A threonine just beyond the target's last helix stands out in this site, offering a hydroxyl group beside a surface rich in alanines. The target is a carrier domain-containing protein from Streptomyces, and the binder is an antibody Fv. Every structure here is modelled, and each effect on binding comes from a calculation on the interface, not from an experiment.

The target sequence: MSGLHDEIAQRLSDTLGIDKSLITPDVTFVELKIDSLALVEFSVILDEEYGVPPLHLTPDSTIGEAVALVAAAMTGPAEAAS

The starting design: VH: QVQLQESGPGLVKPSETLSLTCTVSGFITDDDVLHWVRQAPGKGLEWLGVIVFGEFTFYNTPFTSRLTISVDTSKNQFSLKLSSVTAADTAVYYCARQNIDDPLHWGQGTLVTVSS VL: EIVLTQSPDFQSVTPKEKVTITCRASQSVSKYLHWYQQKPDQSPKLLIKHASTLLSGIPSRFSGSGSGTDFTLTINSLEAEDAATYYCQQNMDPPYTFGQGTKLEIK

Predicted starting complex, target first:
């Protein structure tokens, strides 16, 4: 698993209280019980942490796909949390 | 210092497939974000696509039907194939690499001319 | 597709003068506008991300401003080494696009 995956998994765990060990690349947001509203909230965190625009994630997206989309949209190294 | 080097034929005939390889001086890892960008002579930069973590590909919309990006981690290489080329595909082609710890680092670029 | 239009296309500039380059987007890109420098025979280099955030190692004479559709790159006291072509780039909506470039030369 990538270092970015680990960081994003940690943010999901911290924000939504999900056991980090359940946040694997193949799991979907719906399988983690993350609905569309929670995805919108998570988009704000992704912008704050990685400076990425709103991504087109759905509950059927996997965590691996989401992490890859974040990585593709980043412009330079991850910044420290503000 | 990580180095990237583009290689491939400098001349490609119309309707054929343009094929380029980028060799990374270190290892390609599961953290790598690997881009291809091109620049037509006298024109601006154009993002072609990216392969993320050796697995996920995202192509710029005009290229989705013609472009393939792939990785060979055993050779520390990633490749671009662009099918059905025309003179409009004449450009300097750059590969670029980034990850969470490193900013985007570009190769030197290689000119590919599409001509009969 | 979001079109980025830079102005001017070309400018000849005296050292130590202030240089202003503009980028206009055909629709809002919010803060997701970035500036690259490309010196002759070199690969592009990211100067500024998210309209105004200067990357580490870039001289403080460079600054960026703007949001939405209108953006400006400023070089407050031009150095001879700043002769290059400058591009704005957006990653708000795919396809990600670049401006046509602004070439700066030293008088």
């Amino acid at each position: 698993m990538s270092g970015l995956h680990d960081e994003i998994a940690q943010r999901l765990s911290d924000t939504l209280g999900i056991d980090k060990s359940l946040i694997t690349p193949d799991v979907t947001f719906v399988e983690l019980k993350i609905d569309s509203l929670a995805l919108v909230e998570f988009s704000v965190i992704l912008d704050e942490e990685y400076g990425v625009p709103p991504l087109h994630l759905t509950p059927d997206s996997t965590i691996g796909e989401a992490v890859a989309l974040v990585a593709a949209a980043m412009t330079g190294p991850a910044e420290a949390a503000s | 210092q990580v180095q990237l080097q583009e290689s491939g034929p400098g001349l490609v005939k119309p309707s054929e497939t343009l094929s380029l390889t980028c060799t990374v001086s270190g290892f390609i890892t599961d953290d790598d974000v690997l881009h291809w960008v091109r620049q037509a002579p006298g024109k601006g930069l154009e993002w072609l696509g990216v392969i993320v973590f050796g697995e996920f590909t995202f192509y710029n919309t005009p290229f989705t039907s013609r472009l393939t990006i792939s990785v060979d981690t055993s050779k520390n290489q990633f490749s671009l194939k662009l099918s059905s080329v025309t003179a409009a595909d004449t450009a300097v082609y750059y590969c670029a690499r980034q990850n969470i710890d490193d900013p985007l680092h570009w190769g030197q670029g290689t000119l590919v001319t599409v001509s009969s | 597709e979001i079109v980025l239009t830079q102005s001017p296309d070309f400018q000849s500039v005296t050292p130590k003068e202030k240089v202003t380059i503009t980028c206009r987007a055909s629709q809002s890109v919010s803060k997701y506008l970035h500036w690259y420098q490309q010196k002759p025979d070199q690969s592009p280099k990211l100067l500024i991300k998210h309209a105004s955030t200067l990357l580490s190692g870039i001289p403080s004479r460079f600054s960026g401003s703007g949001s939405g559709t209108d953006f400006t790159l400023t070089i407050n006291s031009l150095e001879a080494e700043d002769a290059a072509t400058y591009y704005c780039q957006q990653n708000m909506d795919p396809p990600y696009t670049f401006g046509q470039g602004t070439k700066l030369e030293i008088k």

Numbering runs sequentially along each chain, without an antibody scheme. Binder residues are marked VH or VL, and unmarked residues belong to the target. Each round is compared with the working design, the best variant so far, and mutations are carried forward only where stated.

Problem: VH Phe53, in CDR-H2, rests against Ser2, Leu4, Val67 and Ala71. What follows from mutating VH phenylalanine 53 to proline?

Solution: The mutation is predicted to be tolerated. Proline only grazes Ser2, and the hydrogen bond to the Gly3 backbone passes from VH Asp31 to VH Asp30. New packing elsewhere, including VH Val50 on Ala72, may offset the missing ring.

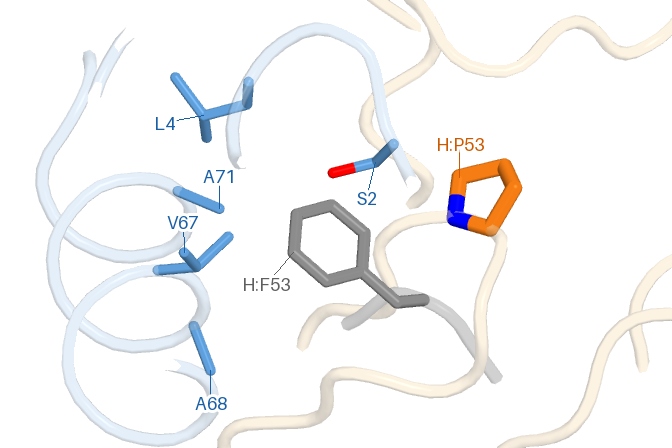
VH phenylalanine 53 to proline, with the old side chain gray, the new one orange, and target residues including Ser2, Leu4 and Ala71 blue. Each close-up shows one of several predicted models, with close polar atoms joined by dashes; the text goes by what most predictions agree on, which may be fewer bonds.

Problem: VH Pro103, in CDR-H3, lies against Pro77 in the target's tail. How does VH proline 103 to tyrosine fare?

Solution: Predicted affinity falls. Tyrosine still meets Pro77, but Thr75 loses its hydrogen bond with VL His34 and its packing with VL Leu46. Proline may help shape the loop where VH and VL together receive the tail.

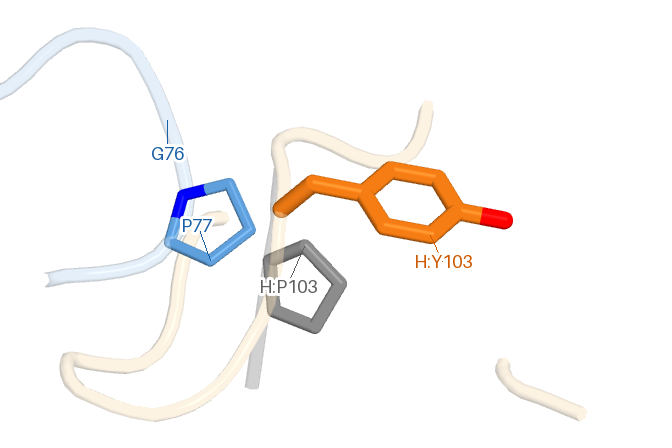
VH proline 103 to tyrosine, beside Gly76 and Pro77.

Problem: VL His34 touches and hydrogen-bonds to Thr75, while VL His50 lies against Gly51 and bonds to its backbone. What happens with VL histidine 34 to aspartate plus VL histidine 50 to serine?

Solution: The pair underperforms in silico. Both replacements scarcely reach their partners, and VL Asn91 loses its bond to the Ala73 backbone. The side chains are probably too short, though their separate effects are unknown.

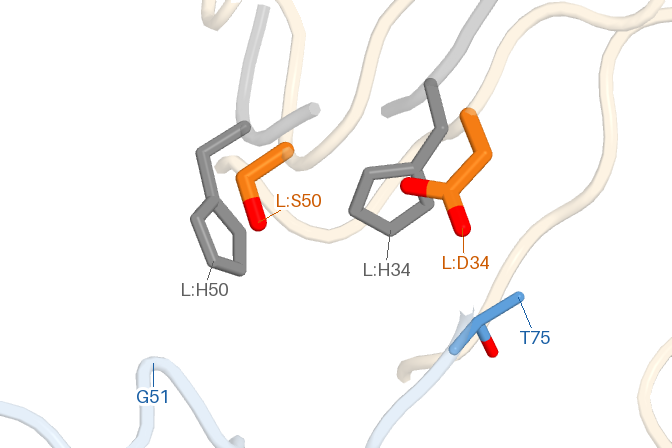
VL histidine 34 to aspartate and histidine 50 to serine, with Gly51 and Thr75.

Problem: VH Asp30, in CDR-H1, just brushes Ser2. Does reversing its charge, VH aspartate 30 to lysine, matter?

Solution: It is expected to reduce affinity. Lysine only skims Met1 and Ser2, VH Asp31 stops packing against Ser2, and Thr75 loses some of its VL contacts. The cost may be indirect or electrostatic.

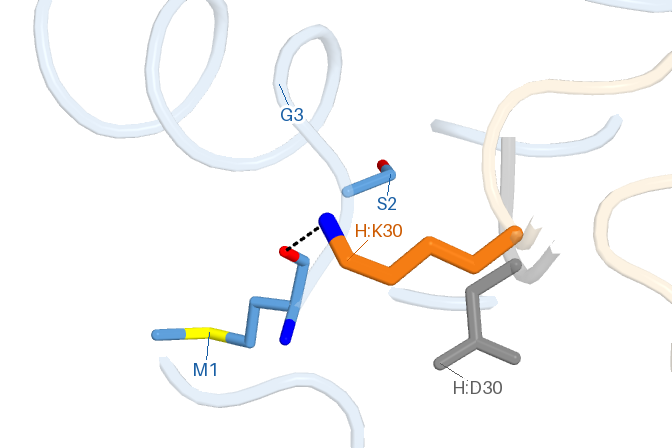
VH aspartate 30 to lysine, near Met1, Ser2 and Gly3.

Problem: In CDR-L3, VL Asn91 hydrogen-bonds to Thr75 and the Ala73 backbone, and VL Met92 grazes Pro53. What comes of VL asparagine 91 to tyrosine with VL methionine 92 to glycine?

Solution: The modelled interaction gets weaker. Tyrosine leans on Pro53 but makes neither hydrogen bond, and VL His50 loses its bond to Gly51. Lost polar contacts or a loop loosened by glycine could be responsible.

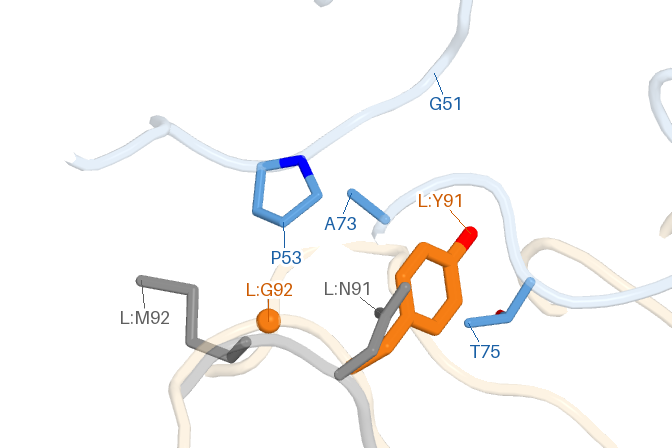
VL asparagine 91 to tyrosine and methionine 92 to glycine, with Gly51, Pro53, Ala73 and Thr75.

Problem: VH Gln98, in CDR-H3, makes glancing contact with Ala71, Met74 and Gly76. What does VH glutamine 98 to leucine do?

Solution: Predicted affinity rises, and leucine joins the working design. It packs against Met74 and Thr75, and VH Val52 gains Ala71 and Ala72. A nonpolar side chain probably suits the methionine better than an amide does. Thr75 again loses its VL His34 bond and VL Leu46 packing, so those losses alone need not decide an outcome.

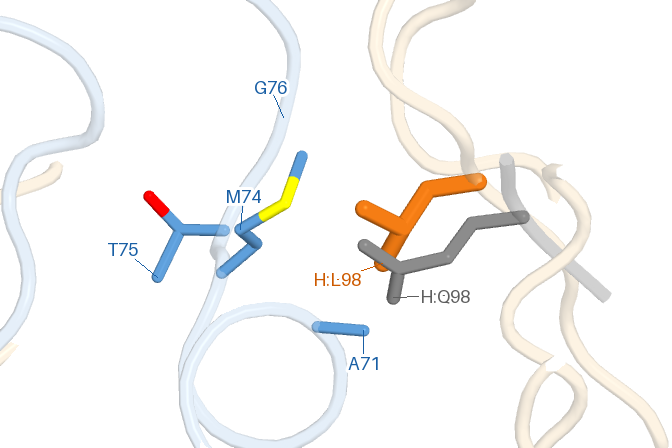
VH glutamine 98 to leucine, among Ala71, Met74, Thr75 and Gly76.

Problem: VH Phe56 covers Gly64 and Ala68 on the last helix. What is the effect of VH phenylalanine 56 to leucine?

Solution: Predicted affinity holds about level. Leucine hardly reaches Ala68, which suggests that the ring's packing here contributes little.

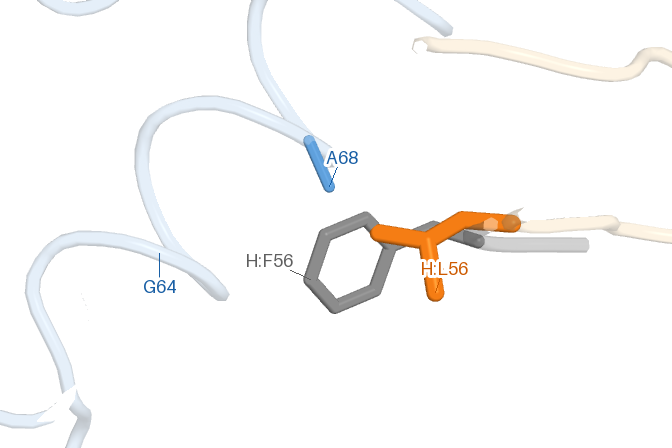
VH phenylalanine 56 to leucine, facing Gly64 and Ala68.

Problem: VH Val52 sits on Ala68, Ala71 and Ala72. How does the interface respond to VH valine 52 to tyrosine?

Solution: The modelled interaction is about as strong as before. Tyrosine hydrogen-bonds to Ser2 and contacts Leu4, Val67, Ala68 and Ala71, while VH Phe53 gives up Leu4, Val67 and Ala71. One ring seems simply to take over the other's surface.

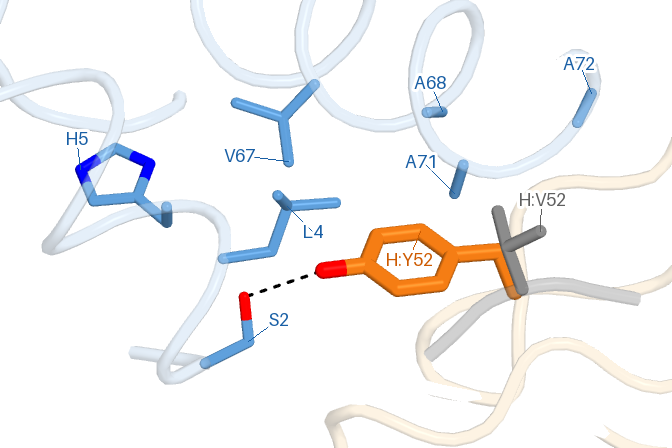
VH valine 52 to tyrosine, with Ser2, Leu4, Val67, Ala68 and Ala71.

Problem: VL Pro94, in CDR-L3, has no lasting contact with the target. What should we expect from VL proline 94 to isoleucine?

Solution: The mutation is predicted to be advantageous and is carried forward. Isoleucine also stays clear of the target, yet the tail gains contacts: VH Asp101 forms a backbone hydrogen bond with Ala81, VH Pro103 meets Ala80, and VL Lys49 bonds to the Gly76 backbone. The effect is presumably indirect, perhaps through loop shape.

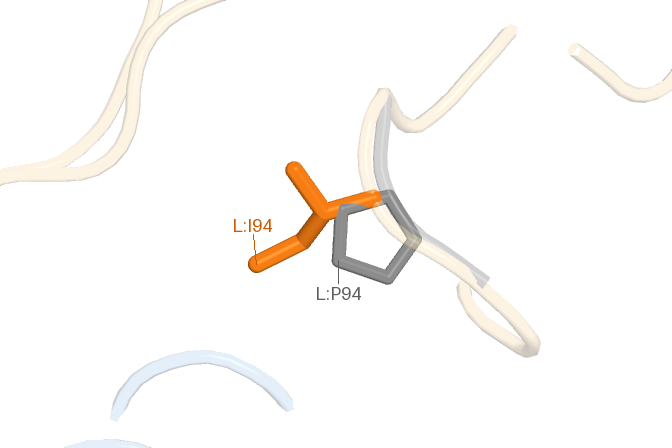
VL proline 94 to isoleucine, with no target residue close enough to draw.

Problem: VH Phe53 now touches Ser2, Leu4, Val67, Ala68 and Ala71, whereas VH Glu55 has no steady partner on the target. What about VH phenylalanine 53 to proline together with VH glutamate 55 to glycine?

Solution: This variant outperforms in silico and becomes the working design. Proline keeps only Ala71, glycine makes no lasting contact, and VH Ile100 gains Gly3, while the Ala80 and Ala81 contacts disappear. That hardly explains the gain, though proline and glycine may favor a suitable turn. Proline alone is neutral in the starting design and glycine is untested alone, so neither takes the credit.

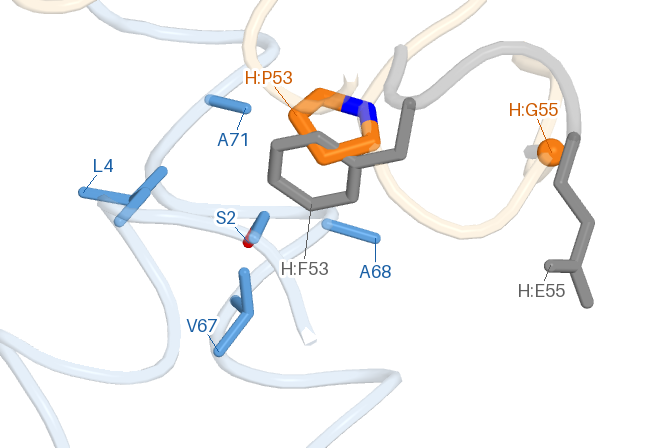
VH phenylalanine 53 to proline and glutamate 55 to glycine, with Ser2, Leu4, Val67, Ala68 and Ala71.

Problem: VL Asn91 now hydrogen-bonds only to the Ala73 backbone. Where does VL asparagine 91 to arginine lead?

Solution: Arginine is predicted to be tolerated. It bonds to the Met74 backbone and lies against Thr75. One backbone bond plausibly substitutes for another, something the earlier tyrosine does not offer.

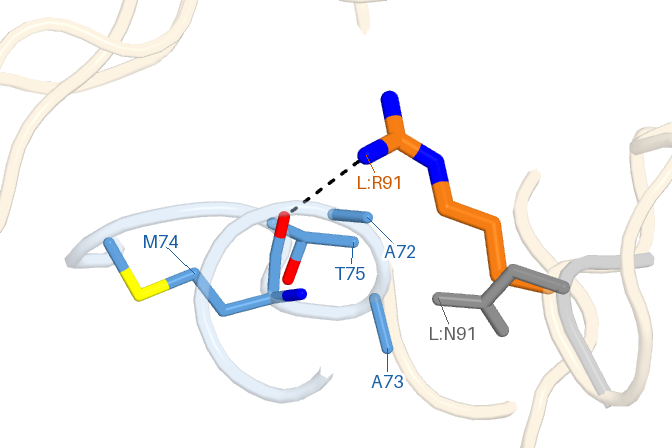
VL asparagine 91 to arginine, alongside Ala72, Ala73, Met74 and Thr75.

Problem: VH Ile100 contacts Gly3, Leu4 and Met74, while VL Tyr96 rests on Ala72 and bonds to the backbones of Ala72 and Ala73. What results from VH isoleucine 100 to tryptophan plus VL tyrosine 96 to tryptophan?

Solution: Together they are predicted to be damaging. VH Trp100 keeps Leu4 but trades Gly3 and Met74 for Glu7, Tyr50 and Ala78. VL Trp96 touches both alanines but lacks the Ala73 bond, and VH Leu98 loses Thr75. Either bulky ring could be disturbing the fit around the helix end.

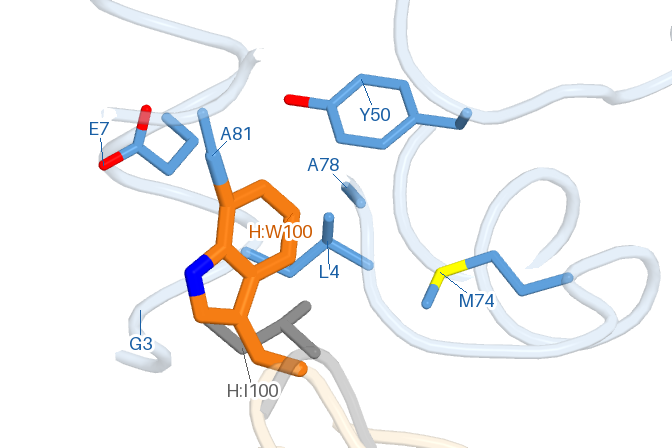
VH isoleucine 100 to tryptophan, with Gly3, Leu4, Glu7, Tyr50, Met74 and Ala78.

Problem: VH Asp101 lightly brushes Pro77. Does VH aspartate 101 to threonine make a difference?

Solution: Predicted affinity is essentially unchanged. Threonine is equally peripheral, and a new salt bridge between VL Lys49 and Glu79 may balance the lost contact between VH Ile100 and Met74.

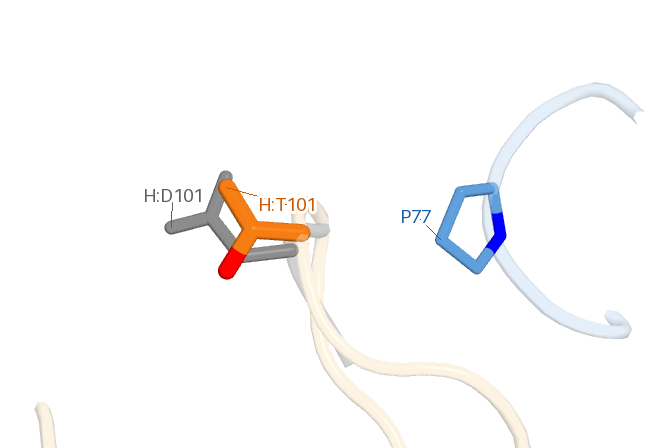
VH aspartate 101 to threonine, near Pro77.

Problem: VH Val52 lies over Ala68, Ala71 and Ala72, and VH Pro103 meets Pro77. How do VH valine 52 to tryptophan and VH proline 103 to valine fare together?

Solution: The modelled interaction gets much weaker. Tryptophan spreads over Ser2, Leu4, Val67, Ala68 and Ala71, and valine touches Pro77, Glu79 and Ala80. However, VH Pro53 loses Ala71, and VH Ile100 loses Gly3 and Leu4. Tryptophan may crowd its neighbours, but tyrosine there is tolerated in an earlier design, so removing the proline may matter as well.

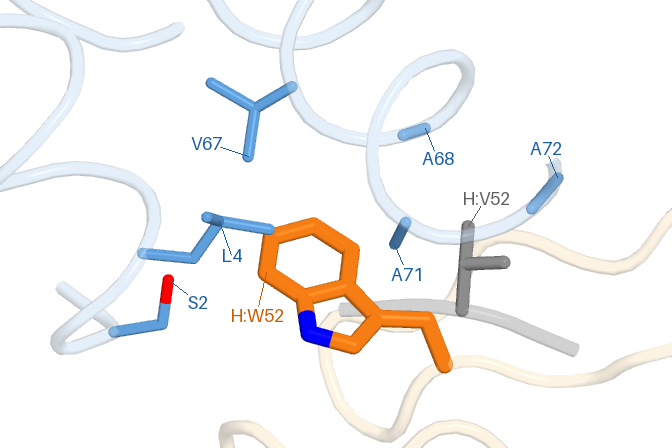
VH valine 52 to tryptophan, with Ser2, Leu4, Val67, Ala68, Ala71 and Ala72.

Problem: VH Phe58 spans Ala68, Leu69 and Ala72, while VH Asp102 skims Pro77. What follows from VH phenylalanine 58 to leucine with VH aspartate 102 to tyrosine?

Solution: The combination is expected to reduce affinity. Leucine retains only a faint contact with Ala72, and tyrosine still just skims Pro77. Uncovering the helix is a plausible cause, although the round does not isolate it.

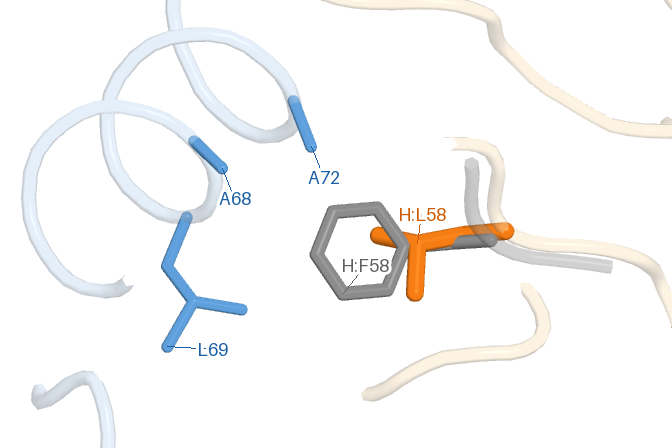
VH phenylalanine 58 to leucine, opposite Ala68, Leu69 and Ala72.

Problem: VH Val52 contacts Ala68, Ala71 and Ala72, and VH Pro53 shares Ala71. What happens with VH valine 52 to methionine and VH proline 53 to tyrosine?

Solution: The variant underperforms in silico. Methionine keeps the same alanines, but tyrosine finds no stable hold on the target. Losing proline's packing or its constraint on the turn may be the cost, though methionine could contribute.

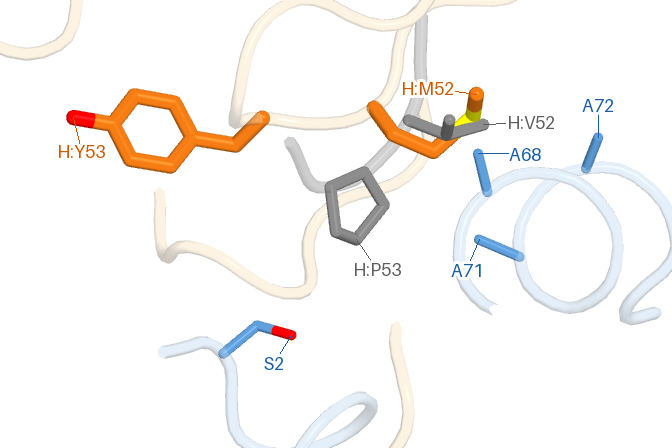
VH valine 52 to methionine and proline 53 to tyrosine, with Ser2, Ala68, Ala71 and Ala72.

The best design overall comes from round ten and far outperforms the start in silico. It combines VH phenylalanine 53 to proline, VH glutamate 55 to glycine, VH glutamine 98 to leucine and VL proline 94 to isoleucine.

Its sequence: VH: QVQLQESGPGLVKPSETLSLTCTVSGFITDDDVLHWVRQAPGKGLEWLGVIVPGGFTFYNTPFTSRLTISVDTSKNQFSLKLSSVTAADTAVYYCARLNIDDPLHWGQGTLVTVSS VL: EIVLTQSPDFQSVTPKEKVTITCRASQSVSKYLHWYQQKPDQSPKLLIKHASTLLSGIPSRFSGSGSGTDFTLTINSLEAEDAATYYCQQNMDIPYTFGQGTKLEIK

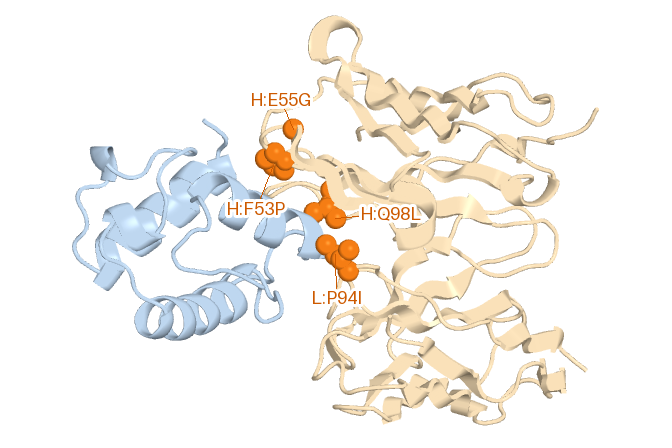
The whole final complex, with the target pale blue, the binder pale orange, and side chains that differ from the start as orange spheres.

What, then, does this target want? The predictions favor nonpolar cover for its alanine-rich helix, supplied by a compact VH Val52 and an aromatic VH Phe58. Around Met74 they favor aliphatic side chains, most clearly VH Leu98, with VH Ile100 bridging to Gly3 and Leu4. In the modelled complex, VL supplies much of the polar recognition: VL Tyr32, VL His50, VL Asn91 and VL Tyr96 hydrogen-bond to exposed backbone, and VL Lys31 pairs with Asp47.

Loop shape appears to matter too, since the predictions favor VH Pro53 together with VH Gly55, isoleucine at VL 94, and retaining VH Pro103. They allow some latitude at VH 56 and VH 101. They argue against lysine at VH 30 and, on evidence from paired mutations, against shortening both VL histidines or adding large rings that win new contacts at the expense of existing packing and backbone hydrogen bonds.